# A minibinder against a putative pyridoxamine 5'-phosphate oxidase domain

The target, a Bacillota protein containing this putative domain: MKSKIEIADYINSCNKCFAAFLGDENYLQVFSIKFFNMKKDTLIIGLKDKDLKEFDKLSNHKIAITMWDKIKGYQIKGVKITEQLNGYEVTLDSYKNYLENRGVNCKDITFINYHIKAIYHVTPGKYAGKKVEMEV

The starting binder, 69 residues long: MTREEAFARAERYGERIRESTDDPDERQIARAAHLVNAAGDFFGDFDDVSIRVSASSSVEELLEALLRQ

Structure prediction before any mutation:
Amino acid sequence: MKSKIEIADYINSCNKCFAAFLGDENYLQVFSIKFFNMKKDTLIIGLKDKDLKEFDKLSNHKIAITMWDKIKGYQIKGVKITEQLNGYEVTLDSYKNYLENRGVNCKDITFINYHIKAIYHVTPGKYAGKKVEMEV
Amino acid sequence: MTREEAFARAERYGERIRESTDDPDERQIARAAHLVNAAGDFFGDFDDVSIRVSASSSVEELLEALLRQ
């Protein structure tokens, strides 16, 4: 059984992931996401203006986000957080500082947070598709 | 690995993830995110992806949409 810290470290080390949302008229929208961060039960994603315009048209209260490095991978399912919670602002500020230290202009990025409901293995083998068991 | 084998592999992982949840909306978005990620692994690096796909799209239809982008 993996800890949340080990999973978060892996996820935060990934360069890119793919996120999907429900669209209108029986369609789904998929984005590649370069700005994302997991801490505890929160997933933060960052969207630039072009993707934000499409995102705002979607039923974006639920997310599925997948990352994979050929050997190991996870999928995260989450539900949008619409109220600011204690701890979210601290996590967001820390992530923004990290990005700004790397030369990213965070003014061009809109951040959205999701409560993590479940994490699934996508790595080939006996655990593929199974829910990751984690401490609450 | 052939194109057909890659598609079959991606569908098997998607089905396992779909079977792990009772929410049909979660099933559909989980499938889409997984299949696009798997296509990137087997067929190229798809940076700056923003695509609309049908909920009934096959893996092959998803790949074709990615390549037209």

The site centred on a target β-sheet. Binder residues 49 to 53 formed a strand that paired with the sheet's edge at target L28, V30 and S32. The binder's second helix lay across target F18, A64 and T66, its first helix reached target Y120, P124 and A128, and acidic binder residues met lysines around the rim.

Every structure and change in affinity here was computed by a model assessing each variant's interface, and none was measured. All substitutions were in the binder.

## The strand edge, loops and flanking helices

Trial 1 made R52I, and predicted affinity decreased sharply. The arginine had rested against target Y27 and formed a salt bridge with target E54. Isoleucine suits a strand but has neither that charge nor that reach, which may explain why the model could no longer place the binder reliably.

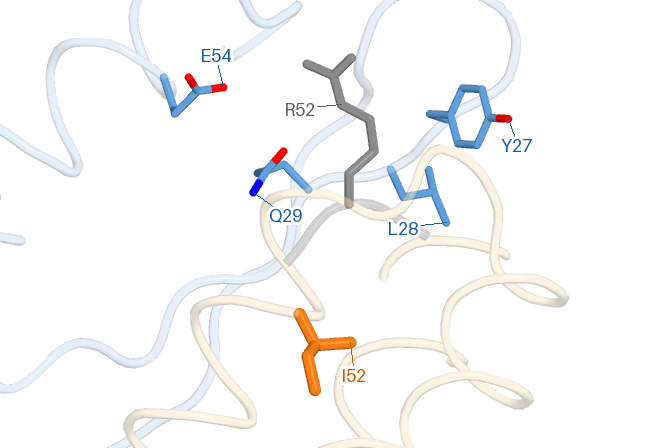
R52I laid onto the earlier design's pose near target Y27, Q29 and E54, with the old side chain gray, the new one orange and target residues blue. The close-ups each come from a single predicted structure, whose polar contacts are dashed; the description keeps to bonds found in a majority of the models.

In trial 2, A55L brought a large decrease in predicted affinity and left no dependable binding pose. A55, just beyond the strand, had hydrogen-bonded to target N26 backbone to backbone. Leucine can make the same bond, so its bulk was the likelier difficulty.

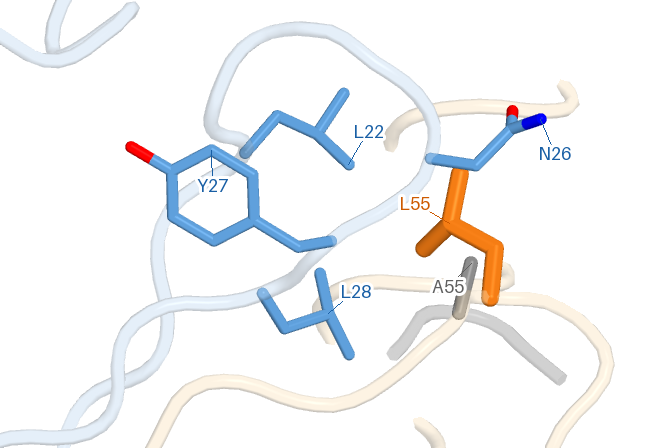
A55L beside target L22, N26, Y27 and L28.

Predicted affinity fell steeply with R16N/F46L/D48R in trial 3. Binder R16 had only grazed the target loop around A128, and F46 had lightly touched target F18, while D48 made a backbone hydrogen bond to target S32. The charge reversal at 48 may have been unwelcome near target lysines, but the pose became uncertain and the effects could not be separated.

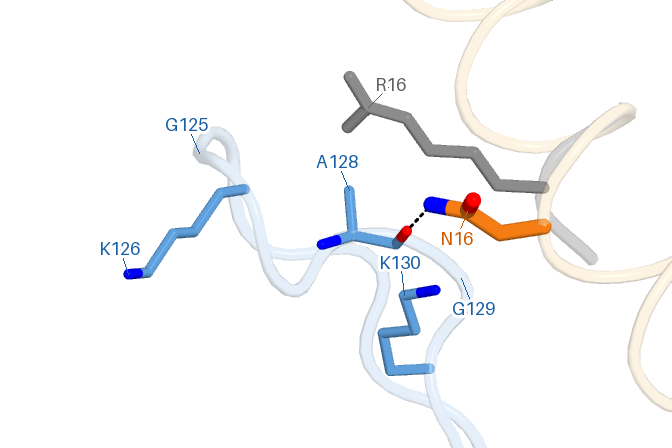
R16N near target G125, A128, G129 and K130.

Trial 4 combined N37Y/D48R/A55L, and predicted affinity decreased greatly. Binder N37 had sat against target F18 and T66, but no trustworthy pose showed what tyrosine did there. Since A55L had been enough on its own to cause such a loss, the result said little about its companions.

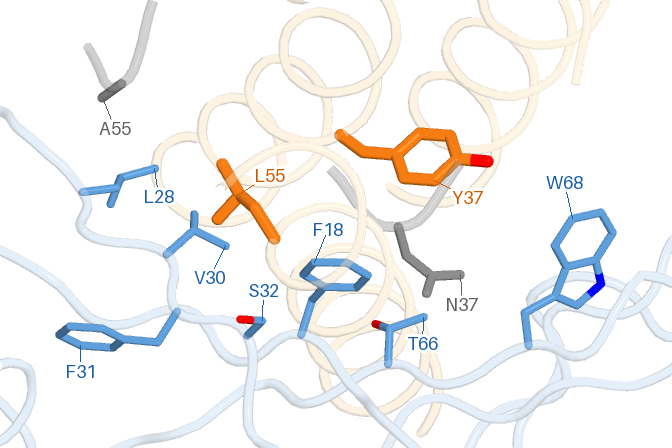
N37Y and A55L laid onto the earlier design's pose, with target F18, L28, V30, T66 and W68.

With S20I/D47W/I51H, trial 5 produced a large drop in predicted affinity. Binder S20 had touched target Y120, D47 had formed a salt bridge with target K16, and I51 had paired with target V30. Tryptophan removed a complementary charge and histidine made the strand more polar. Either might have contributed to the loss of a defined pose.

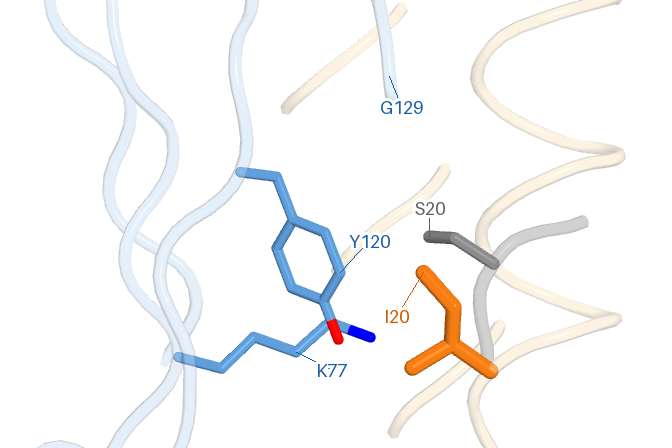
S20I near target K77, Y120 and G129.

D23P, in trial 6, lowered predicted affinity sharply. The aspartate, in the loop between the first two helices, had formed a salt bridge with target K62. Proline cannot keep that bridge and would stiffen the loop, both plausible reasons why the binder found no clear position.

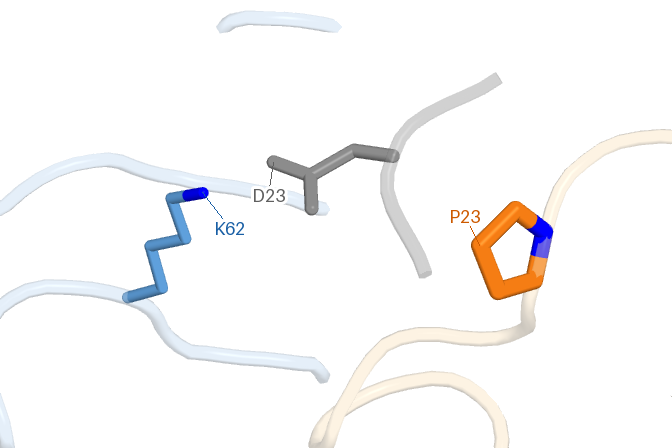
D23P laid onto the earlier design's pose beside target K62.

Trial 7 introduced V53D, and predicted affinity was much reduced. The valine had both paired with the backbone of target L28 and leaned on its side chain. Aspartate favors strands poorly and would set a charge against that leucine, which probably accounted for the unresolved pose.

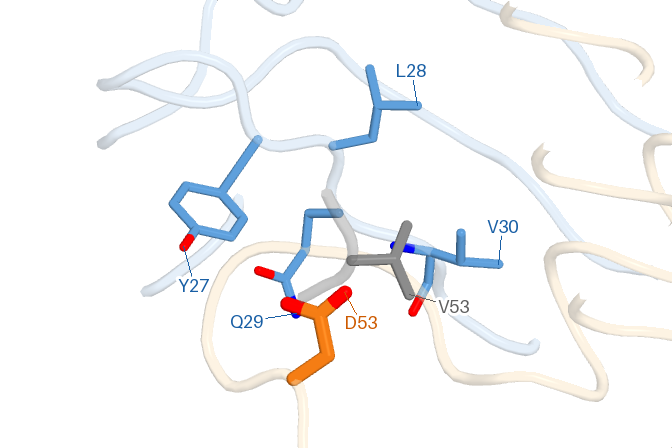
V53D laid onto the earlier design's pose along target Y27, L28, Q29 and V30.

A large decrease in predicted affinity followed D48Y in trial 8, and no reliable complex emerged. The backbone hydrogen bond from binder D48 to target S32 did not obviously require aspartate. With target K34 and K50 nearby, however, a small acid may have suited this loop better than a neutral ring.

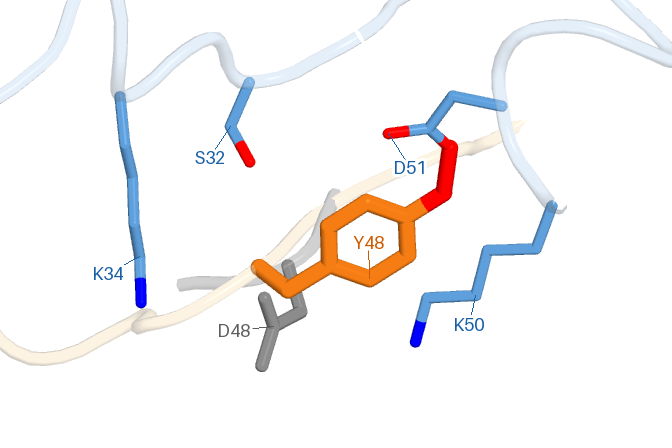
D48Y among target S32, K34, K50 and D51.

Trial 9, R16V/E26W/A55F, decreased predicted affinity markedly and left the pose uncertain. Binder R16 had made little contact, but tryptophan removed the salt bridge from E26 to target K117. Phenylalanine also added bulk beside target N26, as leucine had, although its share of the loss was not isolated.

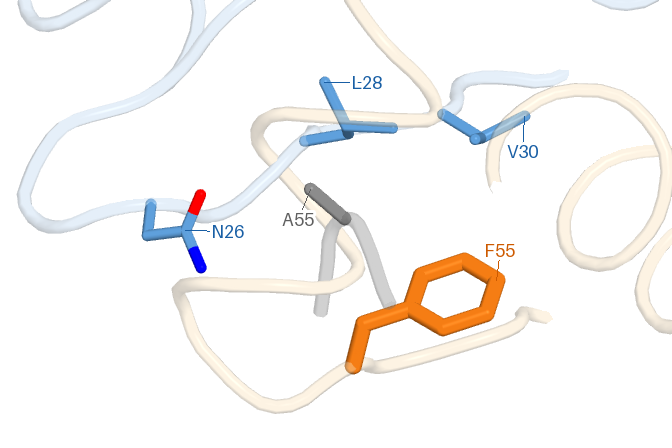
A55F laid onto the earlier design's pose near target N26, L28 and V30.

For D41L/V49Y/V53I in trial 10, predicted affinity dropped a long way. Binder D41 had touched target W68, V49 had lain against target F18 and S32, and V53 against target L28. Enlarging both valines may have crowded the paired strands, though no credible pose was available to confirm it.

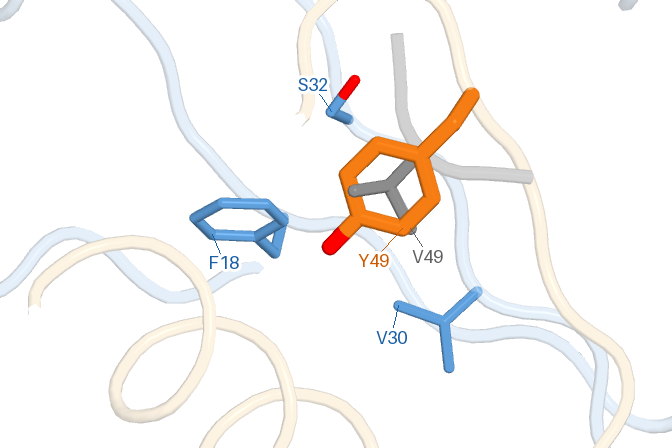
V49Y beside target F18, V30 and S32.

Trial 11 made R16N/I17A/S50D, and predicted affinity decreased steeply, again without a settled pose. Alanine shortened a side chain that had reached target Q75. Aspartate placed a charge near target D51, replacing a serine that had hydrogen-bonded to target Q29 and touched F31. That such varied substitutions all unsettled the complex suggested a marginal starting interface, which was still the best design so far.

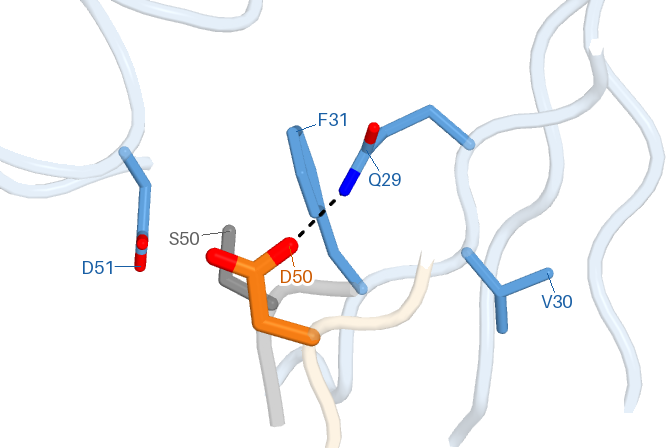
S50D near target Q29, V30, F31 and D51.

## The second helix on the sheet face

In trial 12, V36P increased predicted affinity. The valine had contacted target F18 and V30, whereas proline touched only F18. Elsewhere, binder E26 gained salt bridges to target K62 and K77, and Y13 moved from target P124 to V122. Binder I17 lost target Q75, and N37 lost target T66.

The local contacts did not explain the gain. Proline usually disrupts a helix, but here it may have reshaped the helix so that it seated better. V36P was carried forward.

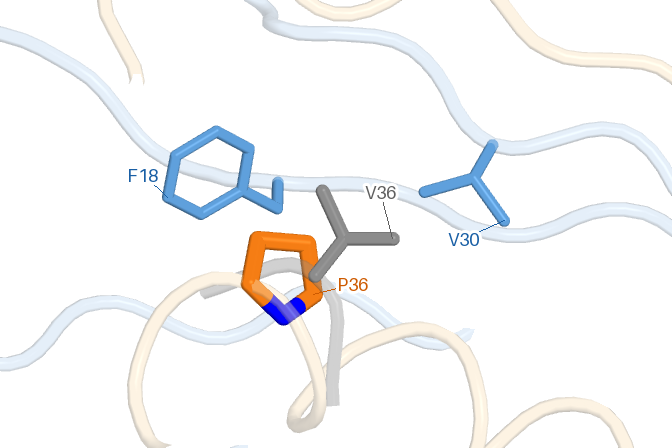
V36P against target F18 and V30.

Trial 13 added H34F, and predicted affinity decreased. In the best design so far, the histidine lay against target T66, W68 and V122, but phenylalanine kept only V122. Binder Y13 also lost target V122, I17 lost target G129, and E26 lost its bridge to target K62. The larger, nonpolar ring seemed to disturb the seating of both helices, so histidine stayed.

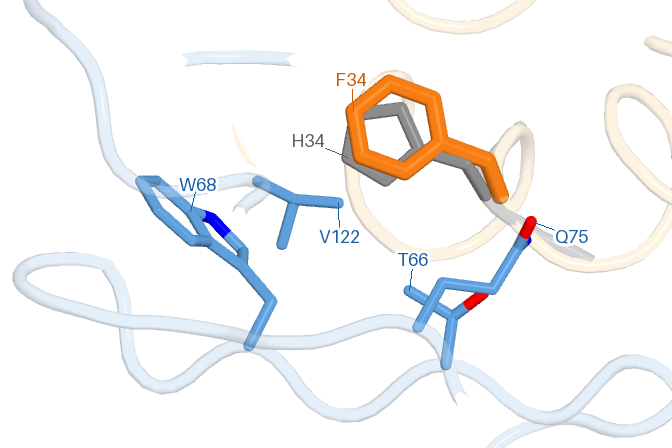
H34F with target T66, W68, Q75 and V122.

Predicted affinity was essentially unchanged by D25I in trial 14. Both side chains rested on target L22. Binder I29 traded target L22 for L28, while A32 lost target L28 and E26 lost its bridge to target K77. A hydrophobic partner for L22 apparently offered no net benefit, and the substitution was not kept.

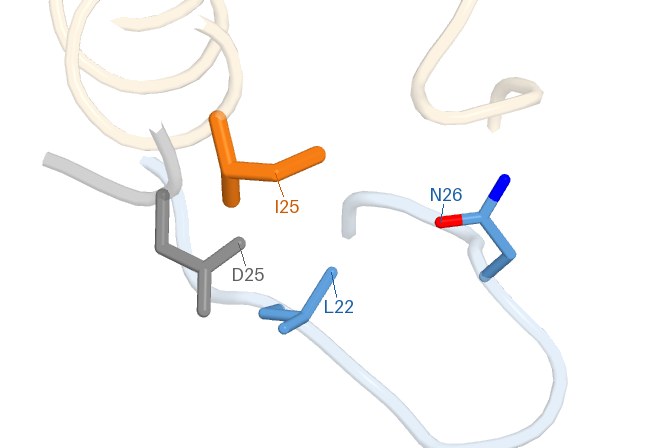
D25I beside target L22 and N26.

## The paired strand and its neighboring helix

I51P, in trial 15, caused a large decrease in predicted affinity. The isoleucine had packed against target V30 and hydrogen-bonded to its backbone. Proline lacks the amide hydrogen used in strand pairing, the likely reason that no convincing pose remained.

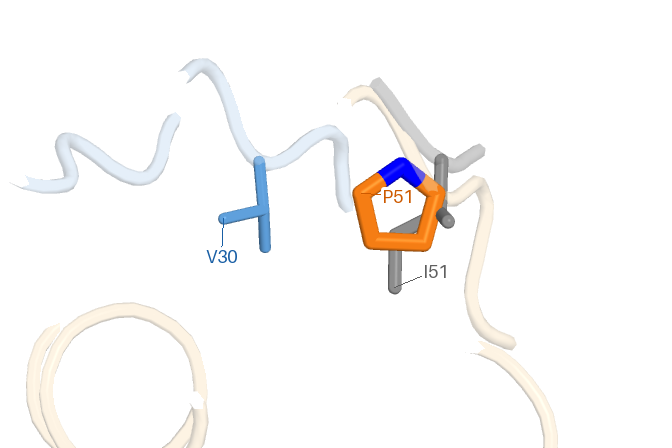
I51P opposite target V30.

Trial 16 combined A30L/N37Y/S54P, and predicted affinity increased greatly. Binder L30 kept alanine's backbone hydrogen bond to target Q75 and added packing against target A64 and Q75. Binder N37 had touched target F18 and W68. Tyrosine instead lay against T66, W68 and V122 and hydrogen-bonded to the backbones of target I71 and V122. At the strand's end, proline settled against target Y27, which serine had only brushed.

Elsewhere, binder Y13 returned from target V122 to P124 and A128, and S20 gained a hydrogen bond to target K77. Binder H34 lost target T66, and D45 lost a salt bridge to target K70.

Tyrosine seemed well suited to a spot offering both nonpolar surface and accessible backbone groups, but no substitution could be credited alone. Its presence in trial 4 showed how other changes can obscure a residue's potential. All three substitutions were carried forward.

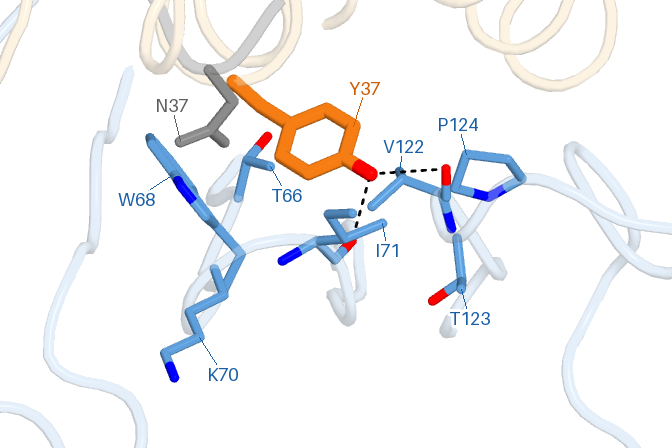
N37Y among target T66, W68, I71, V122 and P124.

Trial 17 made D41L, and predicted affinity stayed about the same. The aspartate no longer had a consistent partner, whereas leucine reached target I71, and binder R52 gained a salt bridge to target D24. These additions were perhaps too peripheral to matter, and D41 was retained.

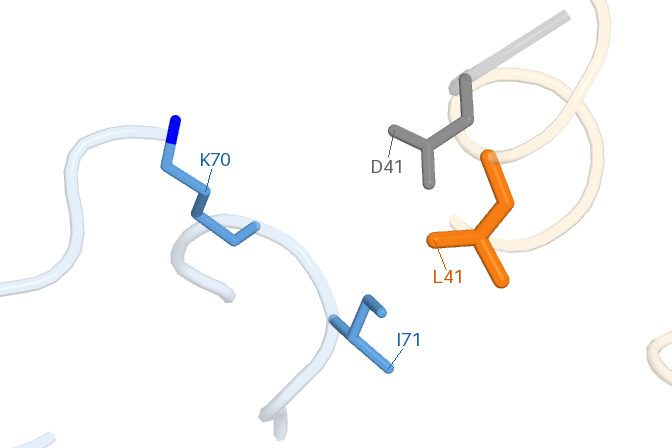
D41L near target K70 and I71.

## The first helix and the charged rim

With R16N/S20D/D48R in trial 18, predicted affinity decreased. Binder N16 preserved arginine's hydrogen bond to the target A128 backbone and its contact with G129, and also touched K130. Binder D20 kept serine's contacts with target Y120 and formed salt bridges to target K77 and K131. Binder R48, however, lost aspartate's salt bridge to target K50 and its backbone hydrogen bond to target S32.

Binder Y13 also shifted from target P124 to Q75 and V122, and Y37 lost its hydrogen bond to target V122. The losses around position 48 may have outweighed the new bridges, consistent with trial 8, though the effects were not separated. The combination was not kept.

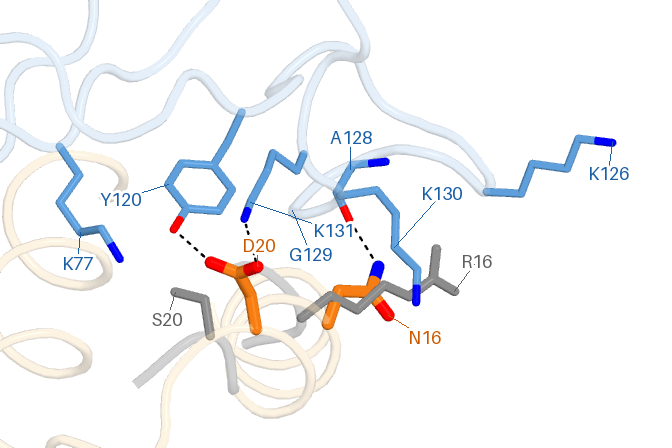
S20D and R16N with target K77, Y120, A128, G129, K130 and K131.

## The interface as a whole

The best design overall came from trial 16 and carried A30L/V36P/N37Y/S54P. Its interface was confidently modelled, and its predicted affinity was far above that of the starting binder.

Final sequence: MTREEAFARAERYGERIRESTDDPDERQILRAAHLPYAAGDFFGDFDDVSIRVPASSSVEELLEALLRQ

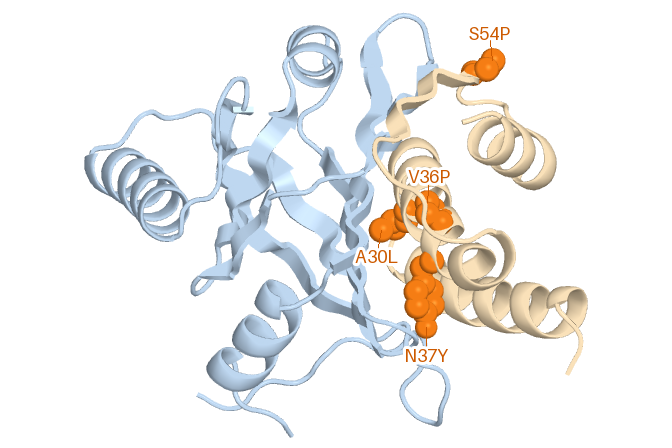
The final complex, with the target pale blue, the binder pale orange and the side chains that differ from the start as orange spheres.

The predictions favored a binder that extended the target's sheet, with nonpolar, strand-forming V49, I51 and V53 paired to target S32, V30 and L28. They favored a long, basic residue at binder position 52 and a small one at 55. On the sheet face, binder I29 and A33 supplied nonpolar packing, proline was preferred to valine at 36, and histidine to phenylalanine at 34. Leucine at 30, tyrosine at 37 and proline at 54 were favored as a set. Binder Y13, R16, I17 and S20 covered the target segment from Y120 to G129, while acids at 23, 26, 45, 47 and 48 complemented the target's lysines.

The predictions disfavored proline at binder position 51, an acid at 53, bulk at 55, and giving up the acids at 23 or 48. Added hydrophobicity at 25 or 41 brought no predicted benefit.